# Fitting an antibody to a mixed surface on a Sphingomonas protein

This site on a DUF6894 domain-containing protein from Sphingomonas poses an awkward chemical problem. Its strands and helix mix greasy side chains with charged and polar ones, so a binder must cover the former without depriving the latter of partners.

Target sequence: MLRYFFYIRDGQTFVDLQGTELADIHAAKREAVQFAGHLLSDQPDTAWDGTKWVLRVTDANDLTLFSLTFFATDGAVNCH

Starting antibody Fv: VH: EVQLVESGGGVVQPGRSLRLSCAASGFRFVLFNMHWVRQAPGKGLEWVAVIQYIAYHQYYADSVKGRFTISRDNSKSTLYLQMNNLRAEDTAVYYCARFNNQEIYDSGEKRFEFDYWGQGTLVTVSS VL: QSVLTQPPSVSAAPGQKVTISCSGSSSIIGKNDVSWYQQLPGTAPKLLIYDNNKRASGIPDRFSGSKSGTSATLGITGLQTGDEADYYCGTTDISTGVSVFGGGTKLTVL

Here is the predicted structure of the unmutated complex.
């Protein structure tokens, strides 16, 4: 069991002060994806604001273990 | 305009079950640990249970462990408390409470507190 | 028996000062920040003080908090009749979210 911290940047920065005990990094990656899904579903319009959405997962020493980045882009158009 | 509205309280006989609900609005429910806190008539506050916002780890007061189950549905912004094998000692007003477990970046504020509470729902266990 | 010990009651006249103590073990108060809650008659609790000494939004500066060792203190100056309430200290284990409250202190303003 290790403790993982979930730092969120989606226009405002949220710092996880508690952390979460998980079995290993594979469990942490699964939880990060599930958590990201909940965050995006909660505010679906934020994906189209042009803001890069980042979920950074660290250990107790603030070492980044992995991150998820989400942003949406419109398709190319012929604008002249 | 954070709101927490509890429901599901009532009068029940010992040994029966009740399910409490707490409808949350006005905040990003998915980001918060959620708790139940109870208060017996004329008594003080007693912490009951917590469910974490990631991995949904659950912890309980010894007085309810094995009988009560806390759960959440993020898609409905709703917190639940399933109360089985109720006892007279469980008679109380049950509060839904939001626990602030975050720091807003650049503010320097640490937040480990129950910052919003519902109005409570009364559970009476009597024969 | 409460893990956090508070006096059951305190009283003072309007305009005076009171303090309310909250004592616990080094493993509880010594390790965790203390918060304070006000419960007016017939209402839900509300946050007064967090992180030992920080006032919640909208709380007047006559409410103060401190922590030293295994003891925390809520201070109230310039007492008003509207301050008559029950006051609870609380702590939370950061790693789990497991929380505990003191037994509460009834403040009477005479």
């Amino acid at each position: 069991m290790l403790r993982y911290f979930f730092y969120i940047r989606d226009g405002q920065t949220f710092v996880d002060l508690q952390g979460t005990e998980l079995a290993d990094i594979h469990a942490a990656k699964r939880e990060a994806v599930q958590f990201a899904g909940h965050l995006l579903s909660d505010q679906p319009d934020t994906a189209w604001d042009g803001t890069k959405w980042v979920l950074r997962v660290t250990d107790a020493n603030d070492l980044t273990l992995f991150s998820l980045t989400f942003f949406a882009t419109d398709g190319a158009v012929n604008c002249h | 305009e954070v709101q927490l509205v509890e429901s599901g309280g009532g009068v029940v006989q010992p040994g029966r079950s009740l399910r409490l609900s707490c409808a949350a609005s006005g905040f990003r429910f998915v980001l918060f640990n959620m708790h139940w806190v109870r208060q017996a008539p004329g008594k003080g506050l007693e912490w009951v249970a917590v469910i974490q916002y990631i991995a949904y780890h659950q912890y309980y007061a010894d007085s309810v462990k094995g009988r009560f189950t806390i759960s959440r549905d993020n898609s409905k912004s709703t917190l639940y408390l399933q109360m089985n094998n109720l006892r007279a000692e469980d008679t109380a007003v049950y509060y839904c409470a939001r626990f602030n477990n975050q720091e807003i970046y650049d503010s320097g504020e640490k937040r480990f507190e129950f910052d919003y509470w519902g109005q409570g729902t009364l559970v009476t266990v009597s024969s | 028996q409460s893990v956090l010990t508070q006096p059951p009651s305190v009283s003072a006249a309007p305009g005076q000062k009171v303090t309310i103590s909250c004592s616990g073990s080094s493993s509880i108060i010594g390790k965790n920040d203390v918060s304070w809650y006000q419960q007016l008659p017939g209402t839900a609790p509300k946050l007064l003080i967090y992180d030992n000494n920080k006032r919640a939004s909208g709380i007047p500066d006559r409410f103060s908090g401190s922590k030293s060792g295994t003891s925390a203190t809520l201070g109230i100056t310039g007492l008003q009749t509207g301050d008559e309430a029950d006051y609870y200290c609380g702590t939370t284990d950061i790693s789990t979210g497991v929380s505990v409250f003191g037994g509460g202190t009834k403040l009477t303003v005479l």

All structures and binding outcomes here were predicted by a computer model scoring the interface, not measured. Each mutant was compared with the parent sequence, the best design up to that point, and its mutations were kept only where stated. Numbering is sequential along each chain.

## 1. Heavy-chain Y53->R

Y53 hydrogen-bonded to target D16 and rested against target F35. The mutant was superior by the score and became the parent sequence. Arginine formed a salt bridge with D16, suggesting that this acid preferred a charged partner to a hydroxyl.

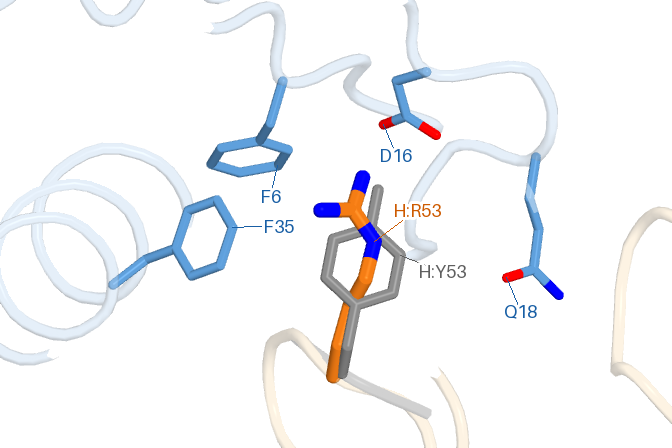
Heavy-chain Y53->R, old side chain gray and new orange, with target F6, D16, Q18 and F35 in blue. These views use one predicted model apiece and draw its polar contacts as dashes; the text counts only contacts that most of the models share.

## 2. Light-chain I94->T

I94 hydrogen-bonded to target Q18 through its backbone. The score was essentially unchanged. Threonine kept that bond, which presumably did not need isoleucine's side chain.

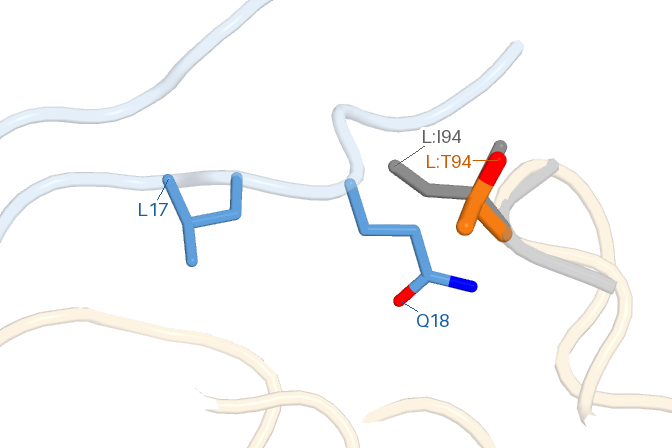
Light-chain I94->T with target L17 and Q18.

## 3. Heavy-chain Y56->F/Y105->N, light-chain S95->R

Y56 hydrogen-bonded to target H38, while the backbones of Y105 and S95 bonded to target T13 and R3, respectively. The combination was expected to help, and all three mutations were carried forward.

F56 lost its hydrogen bond, and N105 added one to the target T13 backbone. R95 formed a salt bridge with target E21, though close to the like-charged target R3. This mutant alone could not apportion the credit.

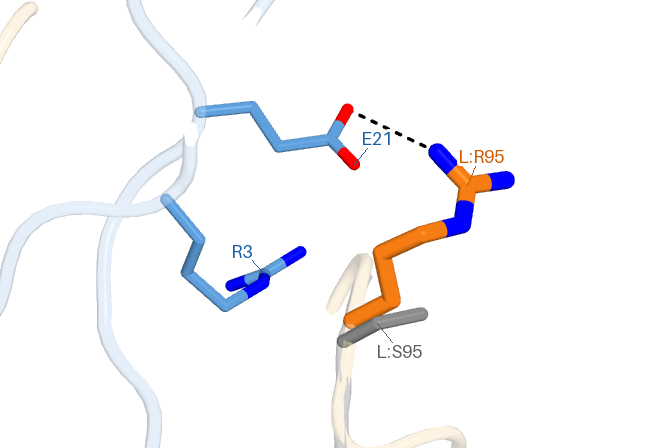
Light-chain S95->R with target R3 and E21.

## 4. Heavy-chain R28->Y/I54->P/N105->Q

R28 paired with target D10 and Q43, I54 lay against target F6, T20 and F35, and N105 bonded to target T13. By the score, this mutant was far inferior. The model could not place it reliably, so a lost charge or a proline-distorted loop remained only guesses.

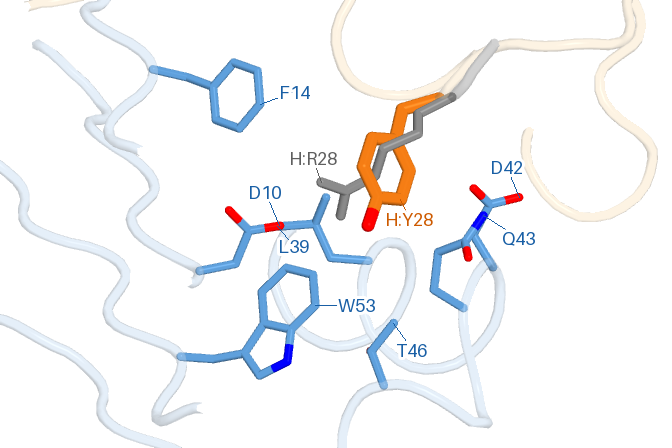
Heavy-chain R28->Y with target residues including D10, D42 and Q43.

## 5. Heavy-chain E103->M/N105->Y/D106->G, light-chain R95->S

E103 and N105 paired backbone to backbone with target V15 and T13. D106 grazed target V15, and R95 met target R3 and E21. Little changed by the score. The E21 salt bridge disappeared, but both backbone pairings survived, which may explain the tolerance.

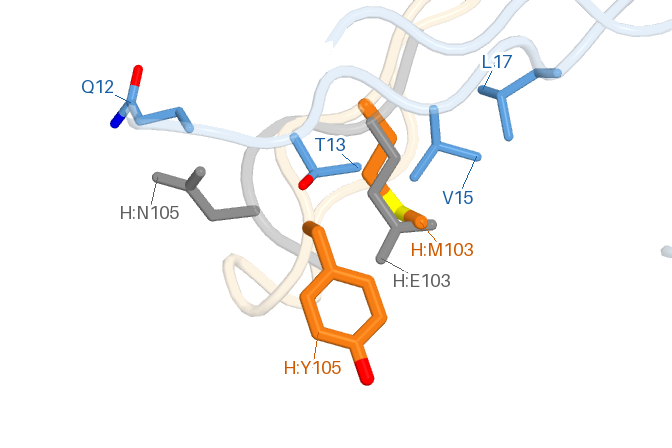
Heavy-chain E103->M/N105->Y with target Q12, T13, V15 and L17.

## 6. Heavy-chain V30->L/R53->Q/F56->E/K110->S

V30 sat against the target helix and R53 paired with target D16, while F56 and K110 skimmed target H38 and L17. These mutations were expected to hurt. L30 kept the helix contacts, but Q53 lost the salt bridge and E56 found no steady partner. The missing bridge was a plausible, unisolated cause.

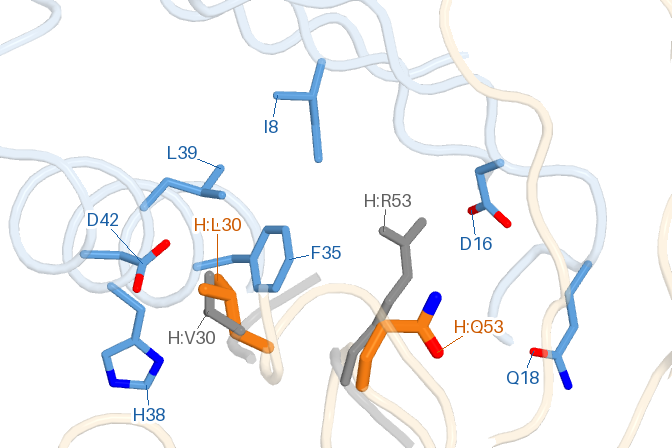
Heavy-chain V30->L/R53->Q with target residues including D16, F35, H38 and L39.

## 7. Light-chain R95->S

R95 contacted target R3 and formed a salt bridge with target E21. Reverting it left the score about level. Serine retained only the backbone bond to R3, so arginine's attraction to E21 may have been offset by repulsion from R3. The gain in mutant 3 therefore probably came from its heavy-chain mutations.

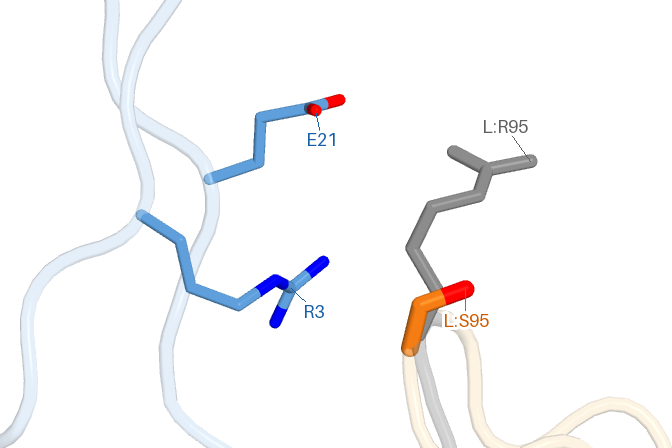
Light-chain R95->S with target R3 and E21.

## 8. Heavy-chain R28->F/N101->G/D106->M, light-chain I94->M

R28 engaged target D10 and Q43, N101 and I94 bonded to target Q18, and D106 brushed target V15. The result was far inferior by the score. F28 lost the salt bridge, G101 lost its Q18 bond, and heavy-chain N105 lost its backbone pairing with target T13. These polar losses may have added up.

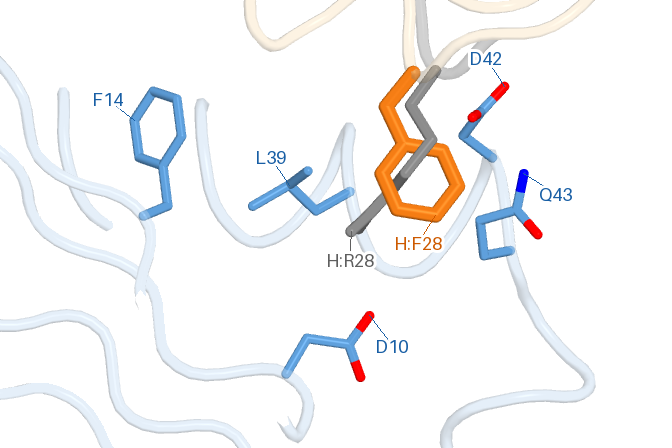
Heavy-chain R28->F with target D10, F14, L39, D42 and Q43.

## 9. Heavy-chain D106->L

D106 made only glancing contact with target V15. The mutation was expected neither to help nor to hurt. Leucine settled against V15, but this extra hydrophobic contact apparently mattered little.

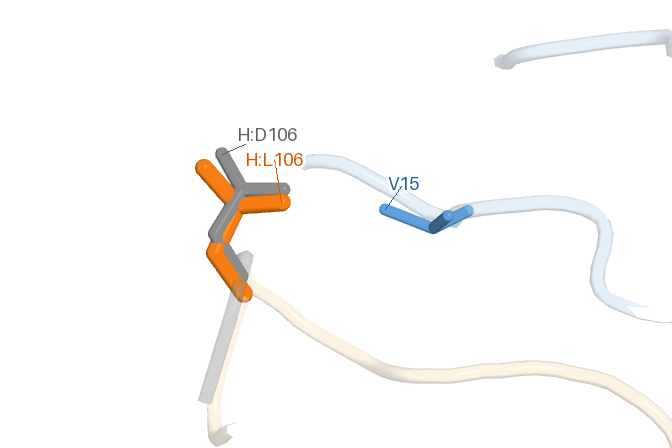
Heavy-chain D106->L with target V15.

## 10. Heavy-chain R28->L

R28 formed a salt bridge with target D10 and a hydrogen bond with target Q43. Leucine was inferior by the score. It still touched Q43 but made neither bond, and heavy-chain E103 lost its backbone pairing with target V15. This single mutation suggested that arginine's charged tip helped anchor the interface.

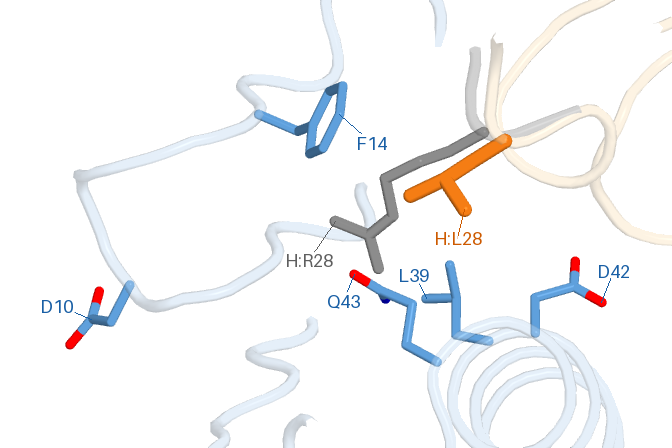
Heavy-chain R28->L with target D10, F14, L39, D42 and Q43.

## 11. Heavy-chain L31->F/A55->T/F112->M, light-chain T96->W

L31 nestled against target F14 and L39, and A55 against target E31. F112 and, faintly, T96 touched target Q18. The set was expected to hurt badly, and no dependable complex emerged. Three side chains grew, making crowding possible, but there were no contacts to confirm it.

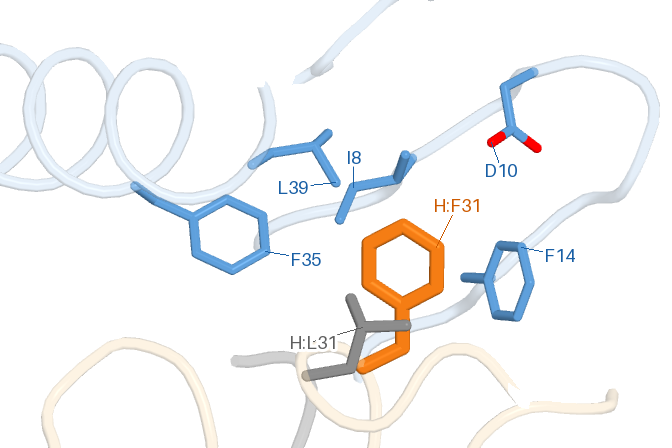
Heavy-chain L31->F with target I8, D10, F14, F35 and L39.

## 12. Heavy-chain I54->V/H57->K/Q102->M, light-chain R95->S

I54 covered target F6, T20 and F35, while H57 hovered by target T20, E21 and L22. Q102 touched target F14, and R95 met target R3 and E21. Superior by the score, this mutant became the parent sequence.

V54 and M102 kept their predecessors' contacts, while S95 largely let go. K57 leaned on T20 and hydrogen-bonded to the E21 backbone. Lysine's flexible reach may have helped, though its effect was not isolated.

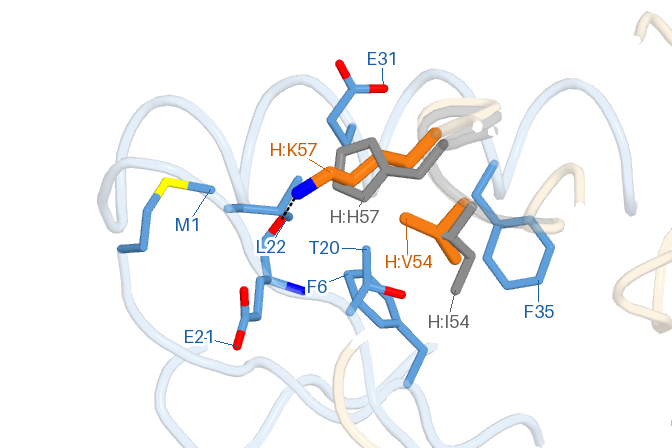
Heavy-chain I54->V/H57->K with target residues including F6, T20, E21 and F35.

## 13. Heavy-chain L31->F/N105->F, light-chain I94->Y/S95->W

L31 touched target F14 and L39, N105 bonded to target T13, and I94 bonded to target R3 and Q18, which S95 scarcely reached. The score rated the mutant far inferior. F31 gained contact with target I8 and W95 with R3, but F105 lost some T13 bonding and Y94 lost its backbone bonds. Aromatic bulk may have disturbed the polar fit.

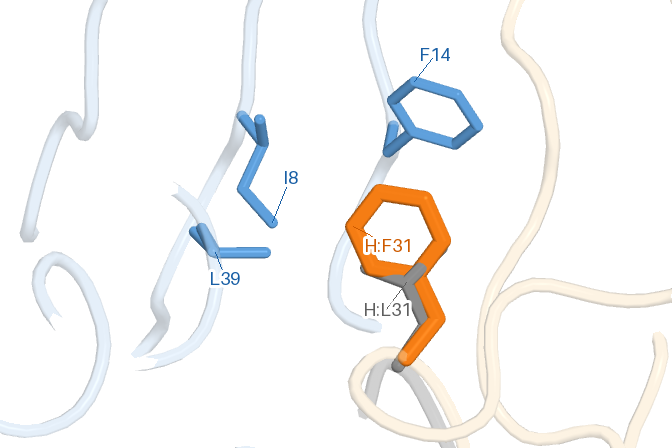
Heavy-chain L31->F with target I8, F14 and L39.

## 14. Heavy-chain R53->S/F56->I, light-chain S95->R/G97->I

R53 engaged target D16 and F35, F56 rested on target H38, and S95 and G97 lay loosely near target Q18. Together the mutations were expected to hurt considerably. R95 regained its salt bridge with target E21 and I97 reached Q18, apparently too little to offset losing the D16 bridge and H38 contact.

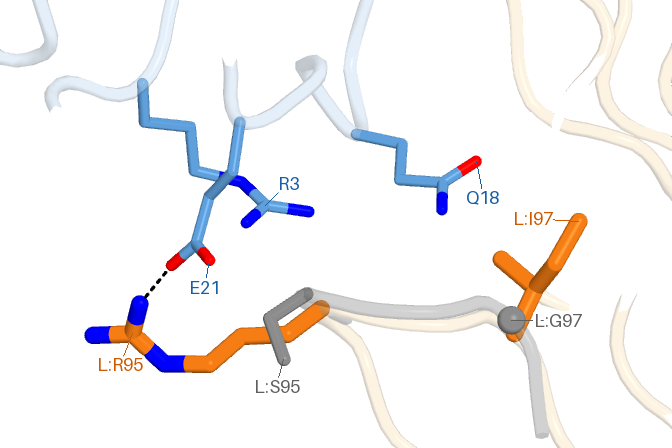
Light-chain S95->R/G97->I with target R3, Q18 and E21.

## 15. Heavy-chain L31->Q/E103->Q/K110->A, light-chain S95->M

L31 contacted target F14 and L39, E103 paired with target V15, K110 lay on target L17, and S95 grazed target R3. This mutant was markedly inferior by the score. Q31 put a polar amide among hydrophobic residues, A110 let go of L17, and heavy-chain N101 lost target Q18. Any of these could have contributed.

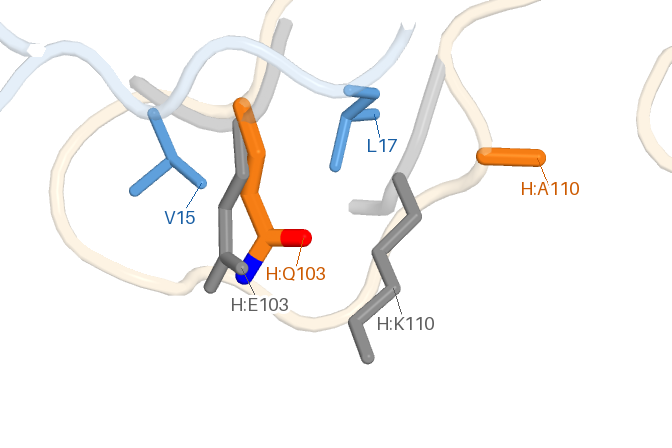
Heavy-chain E103->Q/K110->A with target V15 and L17.

## 16. Heavy-chain N33->S/R53->F/A55->N/E103->L

The original residues engaged target Q18, D16, E31 and V15, respectively. Replacing them was expected to hurt greatly. S33 and L103 preserved their hydrogen bonds, and N55 shifted to target T20. F53 pressed against D16 without balancing its charge, a likely contributor.

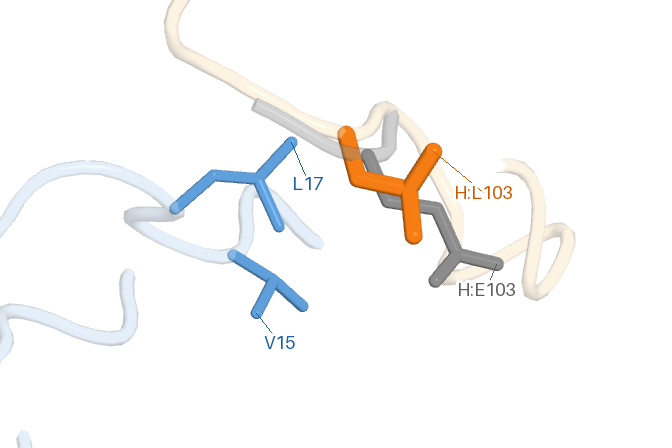
Heavy-chain E103->L with target V15 and L17.

## 17. Heavy-chain V54->P/A55->L/F56->V

V54 touched target F6, T20 and F35, A55 met target E31, and F56 met target H38. By the score, the outcome was far inferior. The contacts were reshuffled, with P54 on F35 and H38 and V56 on T20 and E31. Proline's rigid backbone may have changed how the loop sat.

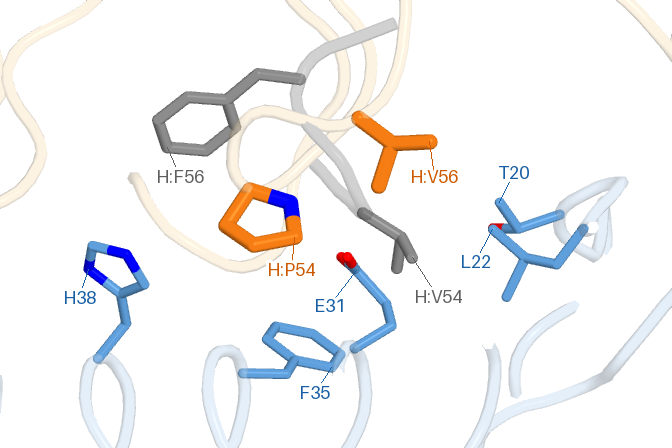
Heavy-chain V54->P/F56->V, the old binder overlaid on the new pose, with target T20, L22, E31, F35 and H38.

## What the predictions favor

Mutant 12 was the best overall, far superior to the start by the score and with a confidently modelled interface. Its net mutations were heavy-chain Y53->R/I54->V/Y56->F/H57->K/Q102->M/Y105->N.

Final sequence: VH: EVQLVESGGGVVQPGRSLRLSCAASGFRFVLFNMHWVRQAPGKGLEWVAVIQRVAFKQYYADSVKGRFTISRDNSKSTLYLQMNNLRAEDTAVYYCARFNNMEINDSGEKRFEFDYWGQGTLVTVSS VL: QSVLTQPPSVSAAPGQKVTISCSGSSSIIGKNDVSWYQQLPGTAPKLLIYDNNKRASGIPDRFSGSKSGTSATLGITGLQTGDEADYYCGTTDISTGVSVFGGGTKLTVL

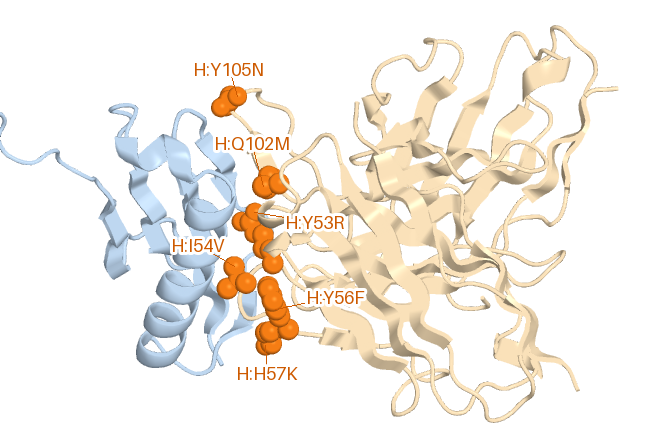
The final complex, target pale blue and binder pale orange, with side chains that differ from the start as orange spheres.

The predictions most clearly favor arginines at heavy-chain 28 and 53, the first facing target D10 and D42 and the second facing target D16. Single mutations supported both.

More tentatively, they favor modest aliphatic side chains at heavy-chain 30, 31 and 54 over the patch around target F6, F14, F35 and L39. Hydrogen-bond donors appear to suit heavy-chain 57, 101 and 105, opposite target E21, Q18 and T13. Heavy-chain 101, 103 and 105 also pair their backbones with target L17, V15 and T13, an arrangement that survived several side-chain swaps.

Extra contacts at heavy-chain 106 or light-chain 95 offered little predicted gain. The main thing to avoid is removing either arginine. Proline at heavy-chain 54 and aromatic or polar replacements at heavy-chain 31 also look risky, although they were tried only alongside other mutations.